Student: The target is the FAD assembly factor SdhE from Thiohalophilus: MTMLTDSTPEQSRIYWQCRRGMLELDLMLQPFVENHFTRLTQQQRDALATLLTYPDQQLLDYLLGYGVPHDKDVADVAEQIRNAAGT

The starting antibody Fv is: VH: EVQLVESGGGLVQPGGSLRLSCAASGFTFGRSEMNWVRQAPGKGLEWVSYISAYKGSTYYADSVKGRFTISRDNAKNSLYLQMNSLRAEDTAVYYCARTYYDYSDGTFTIYISYWGQGTLVTVSS VL: DIVMTQSPLSLPVTPGEPASISCRSSQSILINEDQDALDWYLQKPGQSPQLLIYLASNRASGVPDRFSGSGSGTDFTLKISRVEAEDVGVYYCMQMFLPYTFGQGTRLEIK

Co-folded model of the target and the binder:
Amino acid sequence: MTMLTDSTPEQSRIYWQCRRGMLELDLMLQPFVENHFTRLTQQQRDALATLLTYPDQQLLDYLLGYGVPHDKDVADVAEQIRNAAGT
Amino acid sequence: EVQLVESGGGLVQPGGSLRLSCAASGFTFGRSEMNWVRQAPGKGLEWVSYISAYKGSTYYADSVKGRFTISRDNAKNSLYLQMNSLRAEDTAVYYCARTYYDYSDGTFTIYISYWGQGTLVTVSS
Amino acid sequence: DIVMTQSPLSLPVTPGEPASISCRSSQSILINEDQDALDWYLQKPGQSPQLLIYLASNRASGVPDRFSGSGSGTDFTLKISRVEAEDVGVYYCMQMFLPYTFGQGTRLEIK
């Protein structure tokens, strides 16, 4: 059981945006934020925020590795999410 | 058609334990975030605990951390609250509440919030 | 925890007149450019709370259009354009950044 620590407004805002209503996205995004957000640098957190602005299908493609975001920081975070879901 | 029915309330002495249940129907329970909210007699609402959809990560109000445990059984469409080390200030009506919402294209497109009728817990010597 | 402060706590209103309830959060609860994690509930006497307004400004299904919500960031307002007898009860704002918190409640009464 993972018990989340008290969320900052930043983490809460990000977590709200992880509720996509698509099973594959929800299962990758929500646990990632629950388990990893506090260990991300601010640069990584900003990249995650940017990643979450993408439409669901484009976001899913990036998380599955079927495309690469132009921004290297965003691409790195997408890879981190994919690697966390793979385990 | 949506129903949330709380049960398991009653009279208990300080230091005792109770387990509350909430039977859910009329929606896909496993996709819903679930909450317990309580209201002491004559007082305002107080959020108690949250469990996320699917396998469920949990959050608790500071007033109940370490004493209460929220859990879910998606196969039985049921939400639970195990309450240990009860205190007089835990006396309240306990509500089971469902939330569900989706984020799409920078905005939320579905938002649902529904509450049960509550079950009374009285903690008294 | 984010503290939600409502005012007034007691609101006697003449039927047919407008009413306004303020809710202030101790921190911003803005989710994105246009949406805040703020719900308004009404608890009528002897009933469970019912959602009135979600994400600060959206009326829930079945809620009359005399109810409206506004505000962003830290300051929020619920307005009733013309109070009716059925509007009696306690109004709560609730912020939805975990851990969630409610305001103290505003008791609306007909005088």

Tutor: Every structure and every effect on binding discussed here is computed, not measured in an experiment.

Student: Numbering sequentially along each chain, the first step is VH S57→F, in CDR-H2. What happens?

Tutor: It scores far below the starting design, which remains the baseline. The serine hydrogen-bonds to target E34, whereas with phenylalanine the complex cannot be modelled reliably. Losing the hydroxyl and putting a bulky ring beside a carboxylate are both plausible causes.

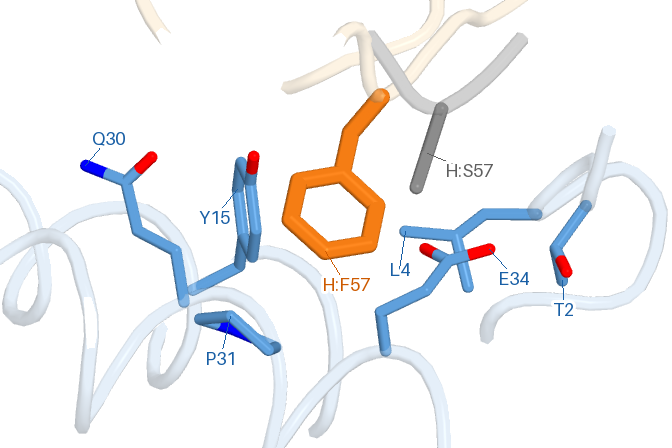
VH S57→F near target Y15, Q30, P31 and E34, with the old side chain gray, the new one orange and target residues blue. Throughout, dashed lines are the polar contacts of just the one model drawn; the text goes by what most predictions agree on, which may be fewer bonds.

Student: What about VL M96→Y, in CDR-L3?

Tutor: That is predicted to be very harmful. Methionine rests against target W16, and the tyrosine version has no dependable binding arrangement. A flexible chain can probably fit around the indole where a broad, rigid ring cannot.

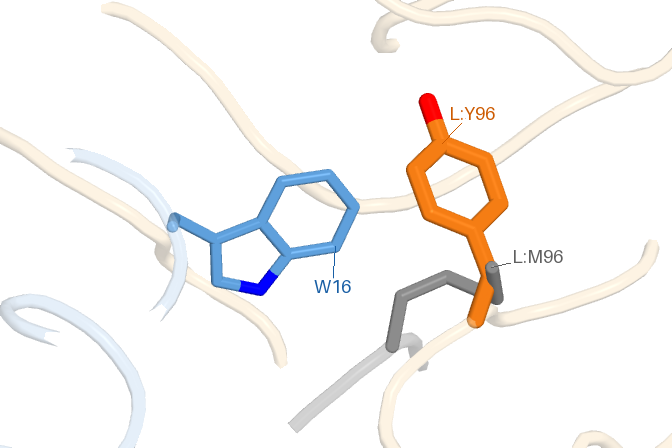
VL M96→Y beside target W16.

Student: How does VH K55→L, in CDR-H2, fare?

Tutor: The modelled interaction gets stronger, and this becomes the baseline. Lysine has no consistent partner on the target, while leucine lies against E34 in a target helix. Nearby, VH S52 gains a hydrogen bond to the same glutamate. A shorter, less mobile side chain may help the loop settle onto that helix.

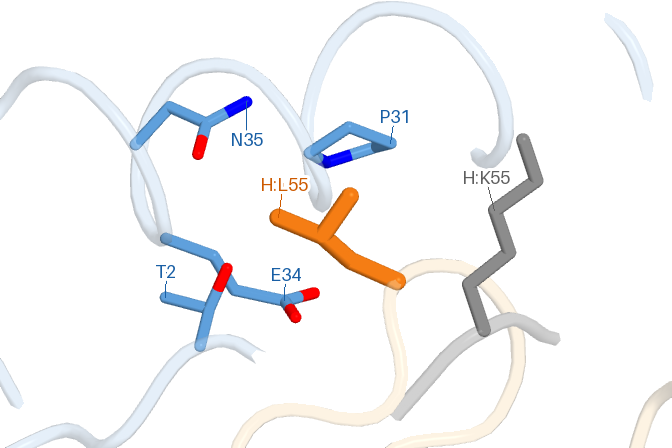
VH K55→L near target P31, E34 and N35, with the old binder overlaid on the new pose.

Student: From there, what does VL M96→N do?

Tutor: It scores below the baseline, so methionine stays. Packing against target W16 gives way to a backbone hydrogen bond with target R19. Contacts change in CDR-H2 too: VH Y54 leaves target L27 for G21 and M22, and VH S52 loses its bond to target E34. The polar amide seems a poor substitute for a nonpolar chain beside the tryptophan.

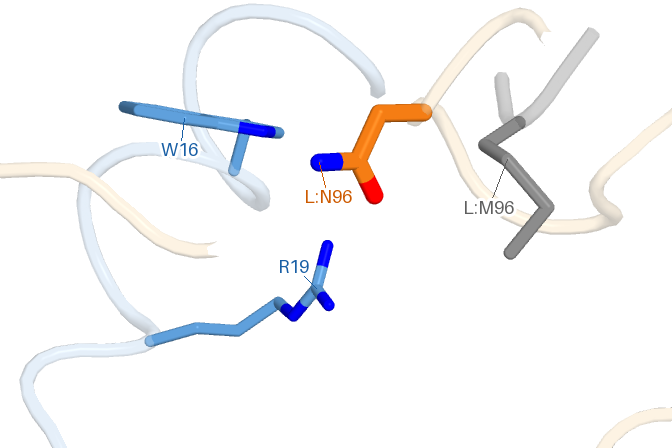
VL M96→N with target W16 and R19.

Student: And VH T58→V, in CDR-H2?

Tutor: The modelled interaction is essentially unchanged, and the edit is not kept. Threonine pairs its backbone with that of target L4. Valine preserves this bond, adds a similar one to target T2, and touches target M1 and M3. These residues form the target's N-terminal tail, which may be too flexible for extra contacts to be worth much.

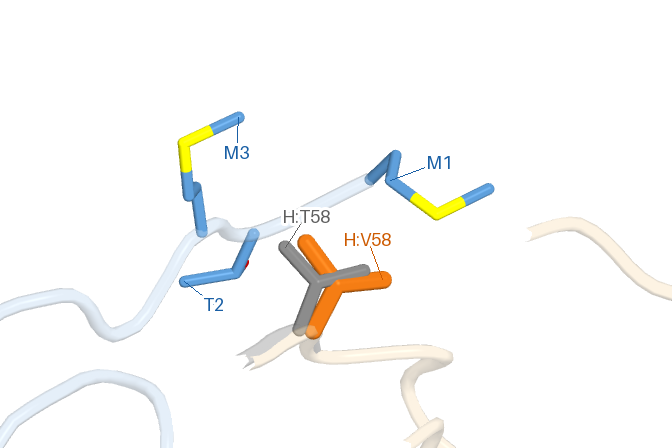
VH T58→V beside target M1, T2 and M3.

Student: What comes of VL F97→W, in CDR-L3?

Tutor: It falls far below the baseline. Phenylalanine sits against S12, R13 and W16 on a target helix, but with tryptophan no trustworthy placement emerges. Since both are aromatic, the larger size of the indole is the likely problem.

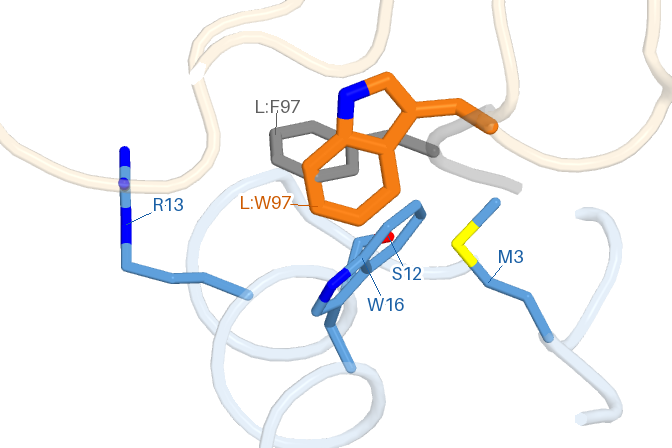
VL F97→W near target M3, S12, R13 and W16.

Student: Does VL S28→G, in CDR-L1, matter?

Tutor: It is predicted to be harmless, though with no gain the baseline keeps serine. A backbone hydrogen bond to target R13 disappears, and glycine finds no lasting contact. Elsewhere, VH Y60 comes against target M3. Either the lost bond contributes little or the new contact offsets it.

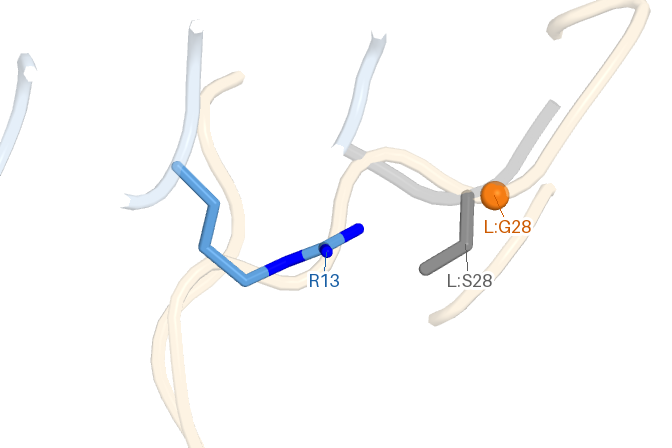
VL S28→G beside target R13.

Student: What happens with VH Y54→F, in CDR-H2?

Tutor: It scores level with the baseline, so tyrosine stays. Both rings cover L23, D26, L27 and Q30 along a target helix. Only the hydroxyl is removed, which suggests that the ring does the useful work.

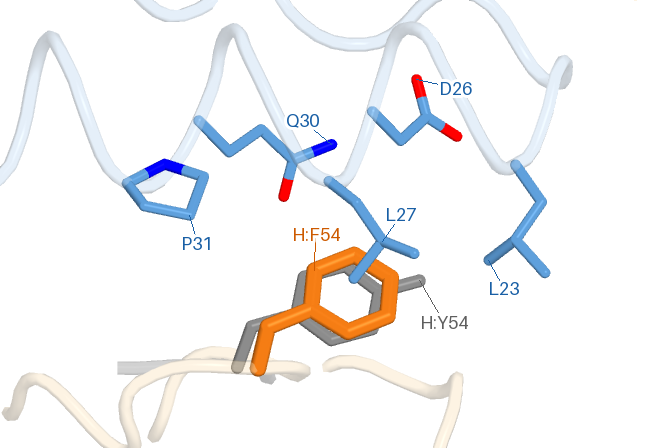
VH Y54→F with target L23, D26, L27, Q30 and P31.

Student: Back in CDR-L3, how about VL M96→L?

Tutor: The predicted interaction holds steady, and methionine is retained. Leucine meets target W16 just as methionine does. Taken with tyrosine and asparagine, this points to a preference for a nonpolar side chain of moderate size, with no special need for sulfur.

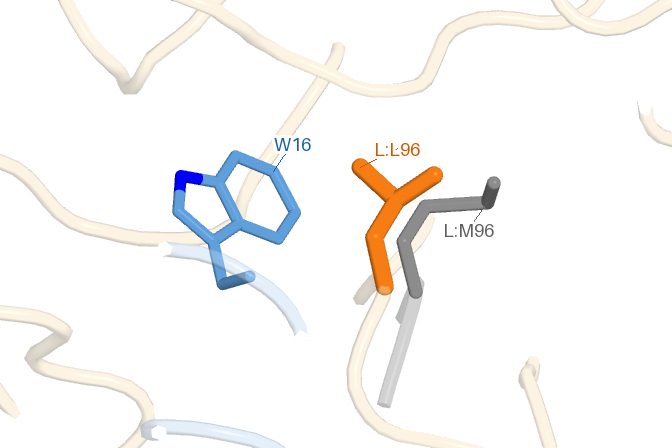
VL M96→L beside target W16.

Student: What does VH D102→T do in CDR-H3?

Tutor: On this baseline it is predicted to be harmless, but it is not carried forward. Neither side chain engages the target consistently. VL L55 loses contact with target W16, at no apparent cost.

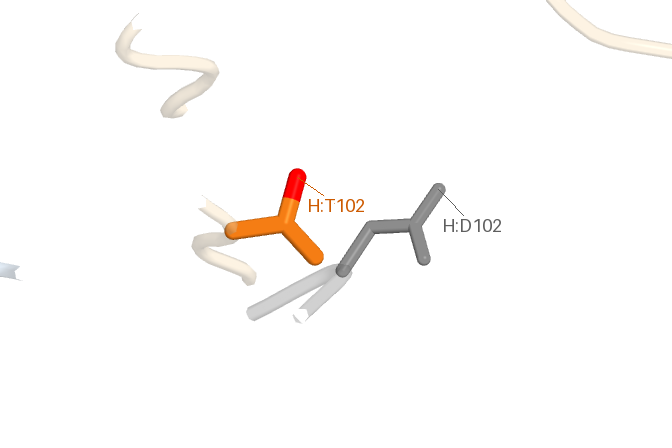
VH D102→T, with no target residue near enough to show.

Student: And VH S52→N, in CDR-H2?

Tutor: That scores far below the baseline. Serine donates a hydrogen bond to target E34, and asparagine leaves the binding geometry uncertain. An amide can donate hydrogen bonds too, so polarity alone seems insufficient. As at VH 57, there may be room only for a small side chain.

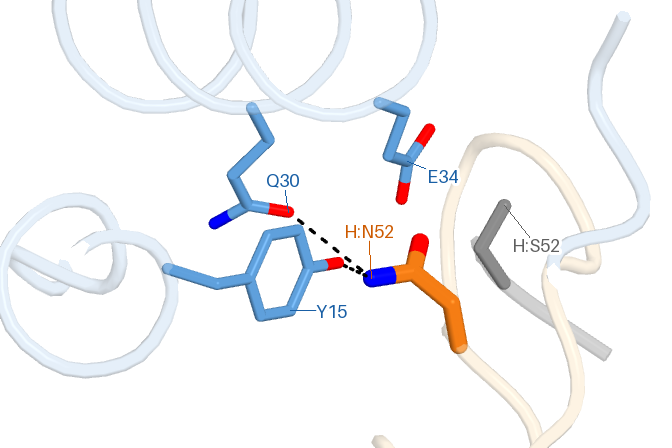
VH S52→N near target Y15, Q30 and E34.

Student: How does VL F97→L turn out?

Tutor: It is predicted to be helpful, and joins VH K55→L in the baseline. Leucine keeps the contacts with target S12 and R13, although in this step it gives up the one with W16. The contacts alone do not explain the gain. With tryptophan scoring far below phenylalanine and leucine above it, a reasonable inference is that less bulk fits better against this helix.

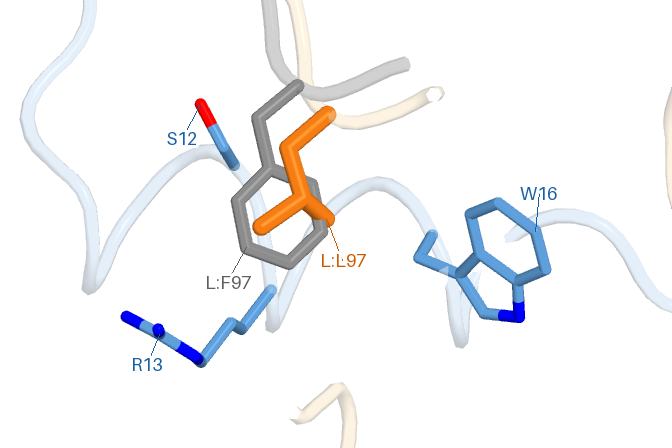
VL F97→L with target S12, R13 and W16.

Student: What if VH D102→T is made on this new baseline?

Tutor: The modelled interaction gets much weaker, so aspartate stays. The position still has no regular target partner, but the binder shifts on the target, and VH F108 moves from target R19 to W16. Aspartate may help shape CDR-H3 indirectly. An edit that looks harmless in one design need not be so in a close relative.

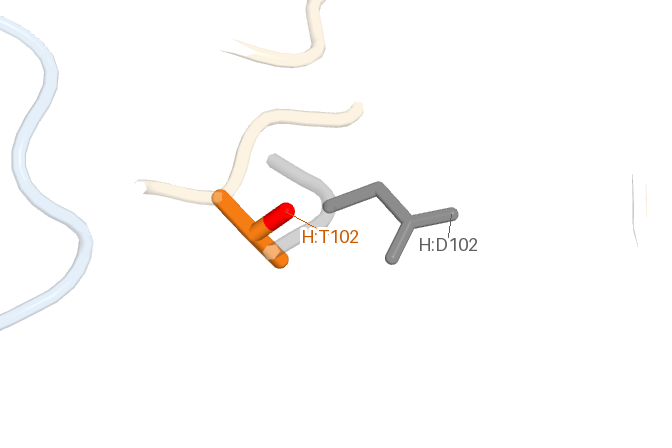
VH D102→T, with the old binder overlaid on the new pose and no target residue within drawing range.

Student: What about VL D36→S, in CDR-L1?

Tutor: It scores above the baseline and is carried forward. Neither residue holds a contact with the target, so the effect appears indirect. VH Y101 gains packing with target G21, VH F108 with target R20, and VL I31 with target Q17, while VL A37 and VL M96 ease away from target W16. Removing a charge or a little bulk may let the loops reseat, with CDR-H3 closer to the target loop running from R19 to G21.

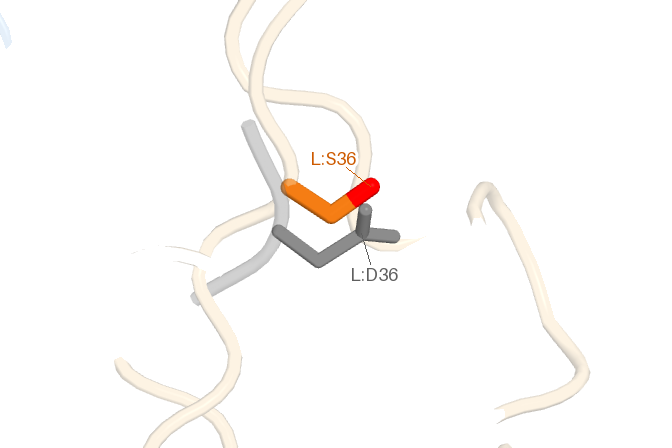
VL D36→S, with no target residue close enough to appear.

Student: In the same CDR, what does VL L30→Q do?

Tutor: The modelled interaction gets weaker, and the edit is dropped. The leucine's backbone hydrogen-bonds to target R13, which glutamine only grazes. VL A37 and VL M96 return to target W16, but VH Y101 and VH Y103 lose target G21, and VH Y50 loses its bond to target Y15. Glutamine has the same backbone atoms, so leucine's side chain presumably helps hold them in position.

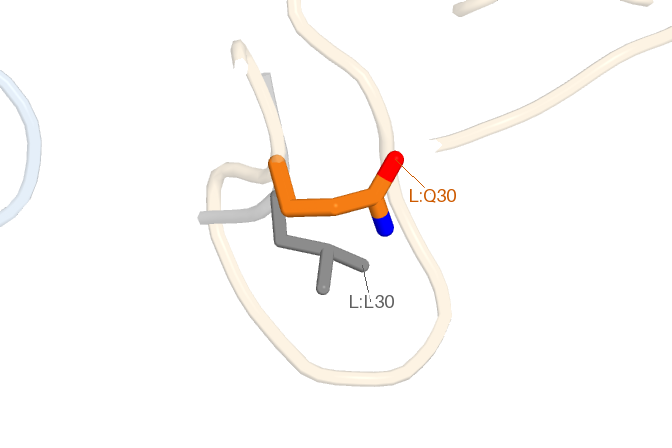
VL L30→Q, with no target residue near enough to draw.

Student: How does VH I110→L, in CDR-H3, compare?

Tutor: It is predicted to be harmful, so isoleucine remains. Both isomers lie against target W16 and R19, and VH F108 even adds a contact with that tryptophan. The contacts do not account for the loss, though isoleucine's branching near the backbone may give a better fit.

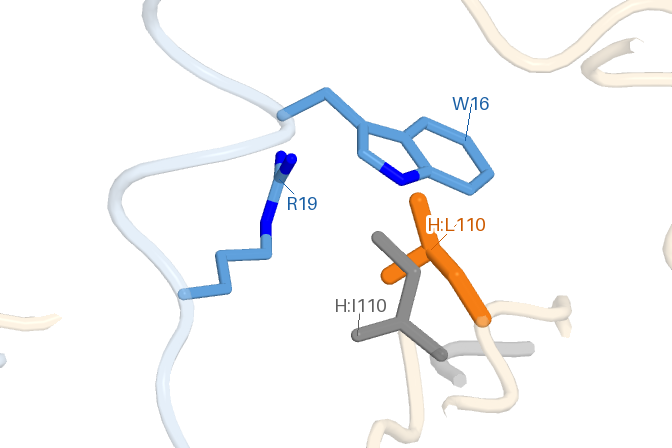
VH I110→L beside target W16 and R19.

Student: What does VL M96→N do on the current baseline?

Tutor: It scores far below, and methionine stays again. By now methionine only brushes target W16, while asparagine makes a backbone hydrogen bond to it. Despite some new packing elsewhere, VH R31 loses target L23, VH E33 loses its packing with target R19, and VH Y50 loses its bond to target Y15. A nonpolar residue at VL 96 may therefore support the surrounding loops even when it has little direct contact.

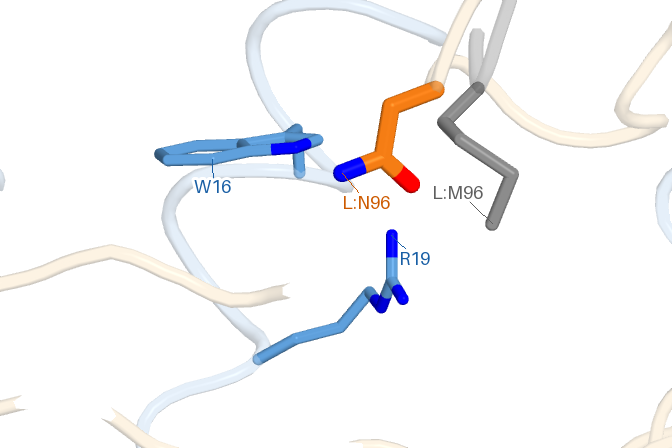
VL M96→N near target W16 and R19.

Student: And VH Y54→I?

Tutor: The modelled interaction gets much weaker, so tyrosine is kept. Isoleucine still reaches target D26, L27 and Q30, and adds P31. VH Y101 gains a hydrogen bond to target D26, but it and VH Y103 come off target G21, and the bond from VH Y50 to target Y15 goes. Since phenylalanine is tolerated on an earlier baseline, this helix face seems to suit a flat aromatic ring better than a branched aliphatic chain.

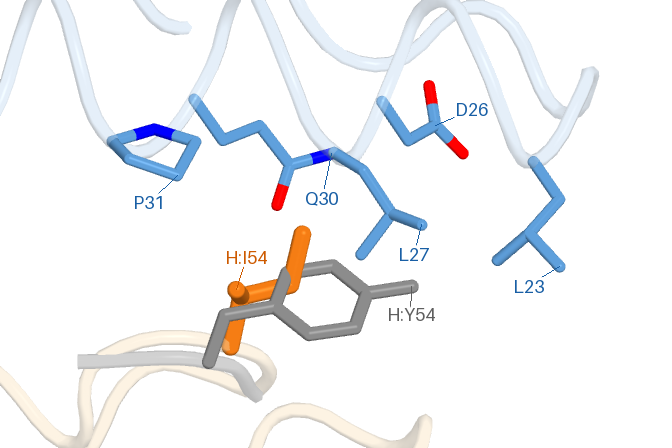
VH Y54→I with target L23, D26, L27, Q30 and P31.

Student: Which design comes out best overall?

Tutor: The one carrying VH K55→L + VL F97→L + VL D36→S. It scores far above the starting design, although its interface is predicted with only moderate confidence.

Its sequence is: VH: EVQLVESGGGLVQPGGSLRLSCAASGFTFGRSEMNWVRQAPGKGLEWVSYISAYLGSTYYADSVKGRFTISRDNAKNSLYLQMNSLRAEDTAVYYCARTYYDYSDGTFTIYISYWGQGTLVTVSS VL: DIVMTQSPLSLPVTPGEPASISCRSSQSILINEDQSALDWYLQKPGQSPQLLIYLASNRASGVPDRFSGSGSGTDFTLKISRVEAEDVGVYYCMQMLLPYTFGQGTRLEIK

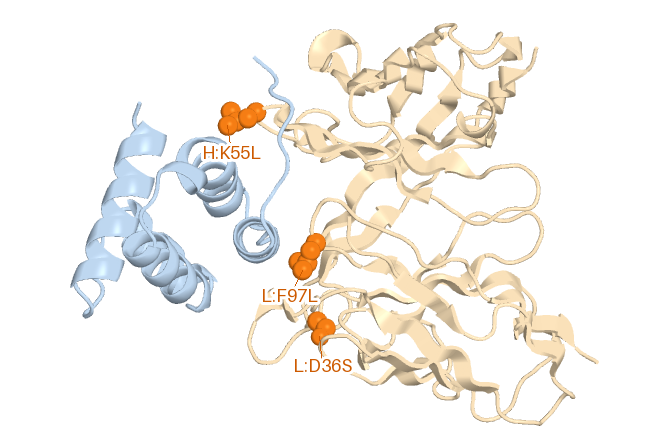
The whole final complex, with the target pale blue, the binder pale orange and the side chains that differ from the start as orange spheres.

Student: So what does this target want from a binder?

Tutor: Along the target's helical surface from L23 to E34, the predictions favor an aromatic ring at VH 54, leucine over lysine at VH 55, and small serines at VH 52 and VH 57 that hydrogen-bond to target E34.

Around target S12, R13 and W16, they favor nonpolar side chains of moderate size: leucine at VL 97 and VL 30, methionine or leucine at VL 96, and isoleucine at VH 110.

At the target loop from R19 to G21, the best model has a salt bridge from VH E33 to R19, plus packing by the rings of VH Y101, Y103 and F108, though no step tests those residues directly. Away from direct contact, serine is preferred at VL 36, and aspartate is the safer choice at VH 102.

The predictions argue against enlarging the serines at VH 52 and VH 57, putting bulky rings at VL 96 or VL 97, placing polar amides at VL 96 or VL 30, and giving up the ring at VH 54.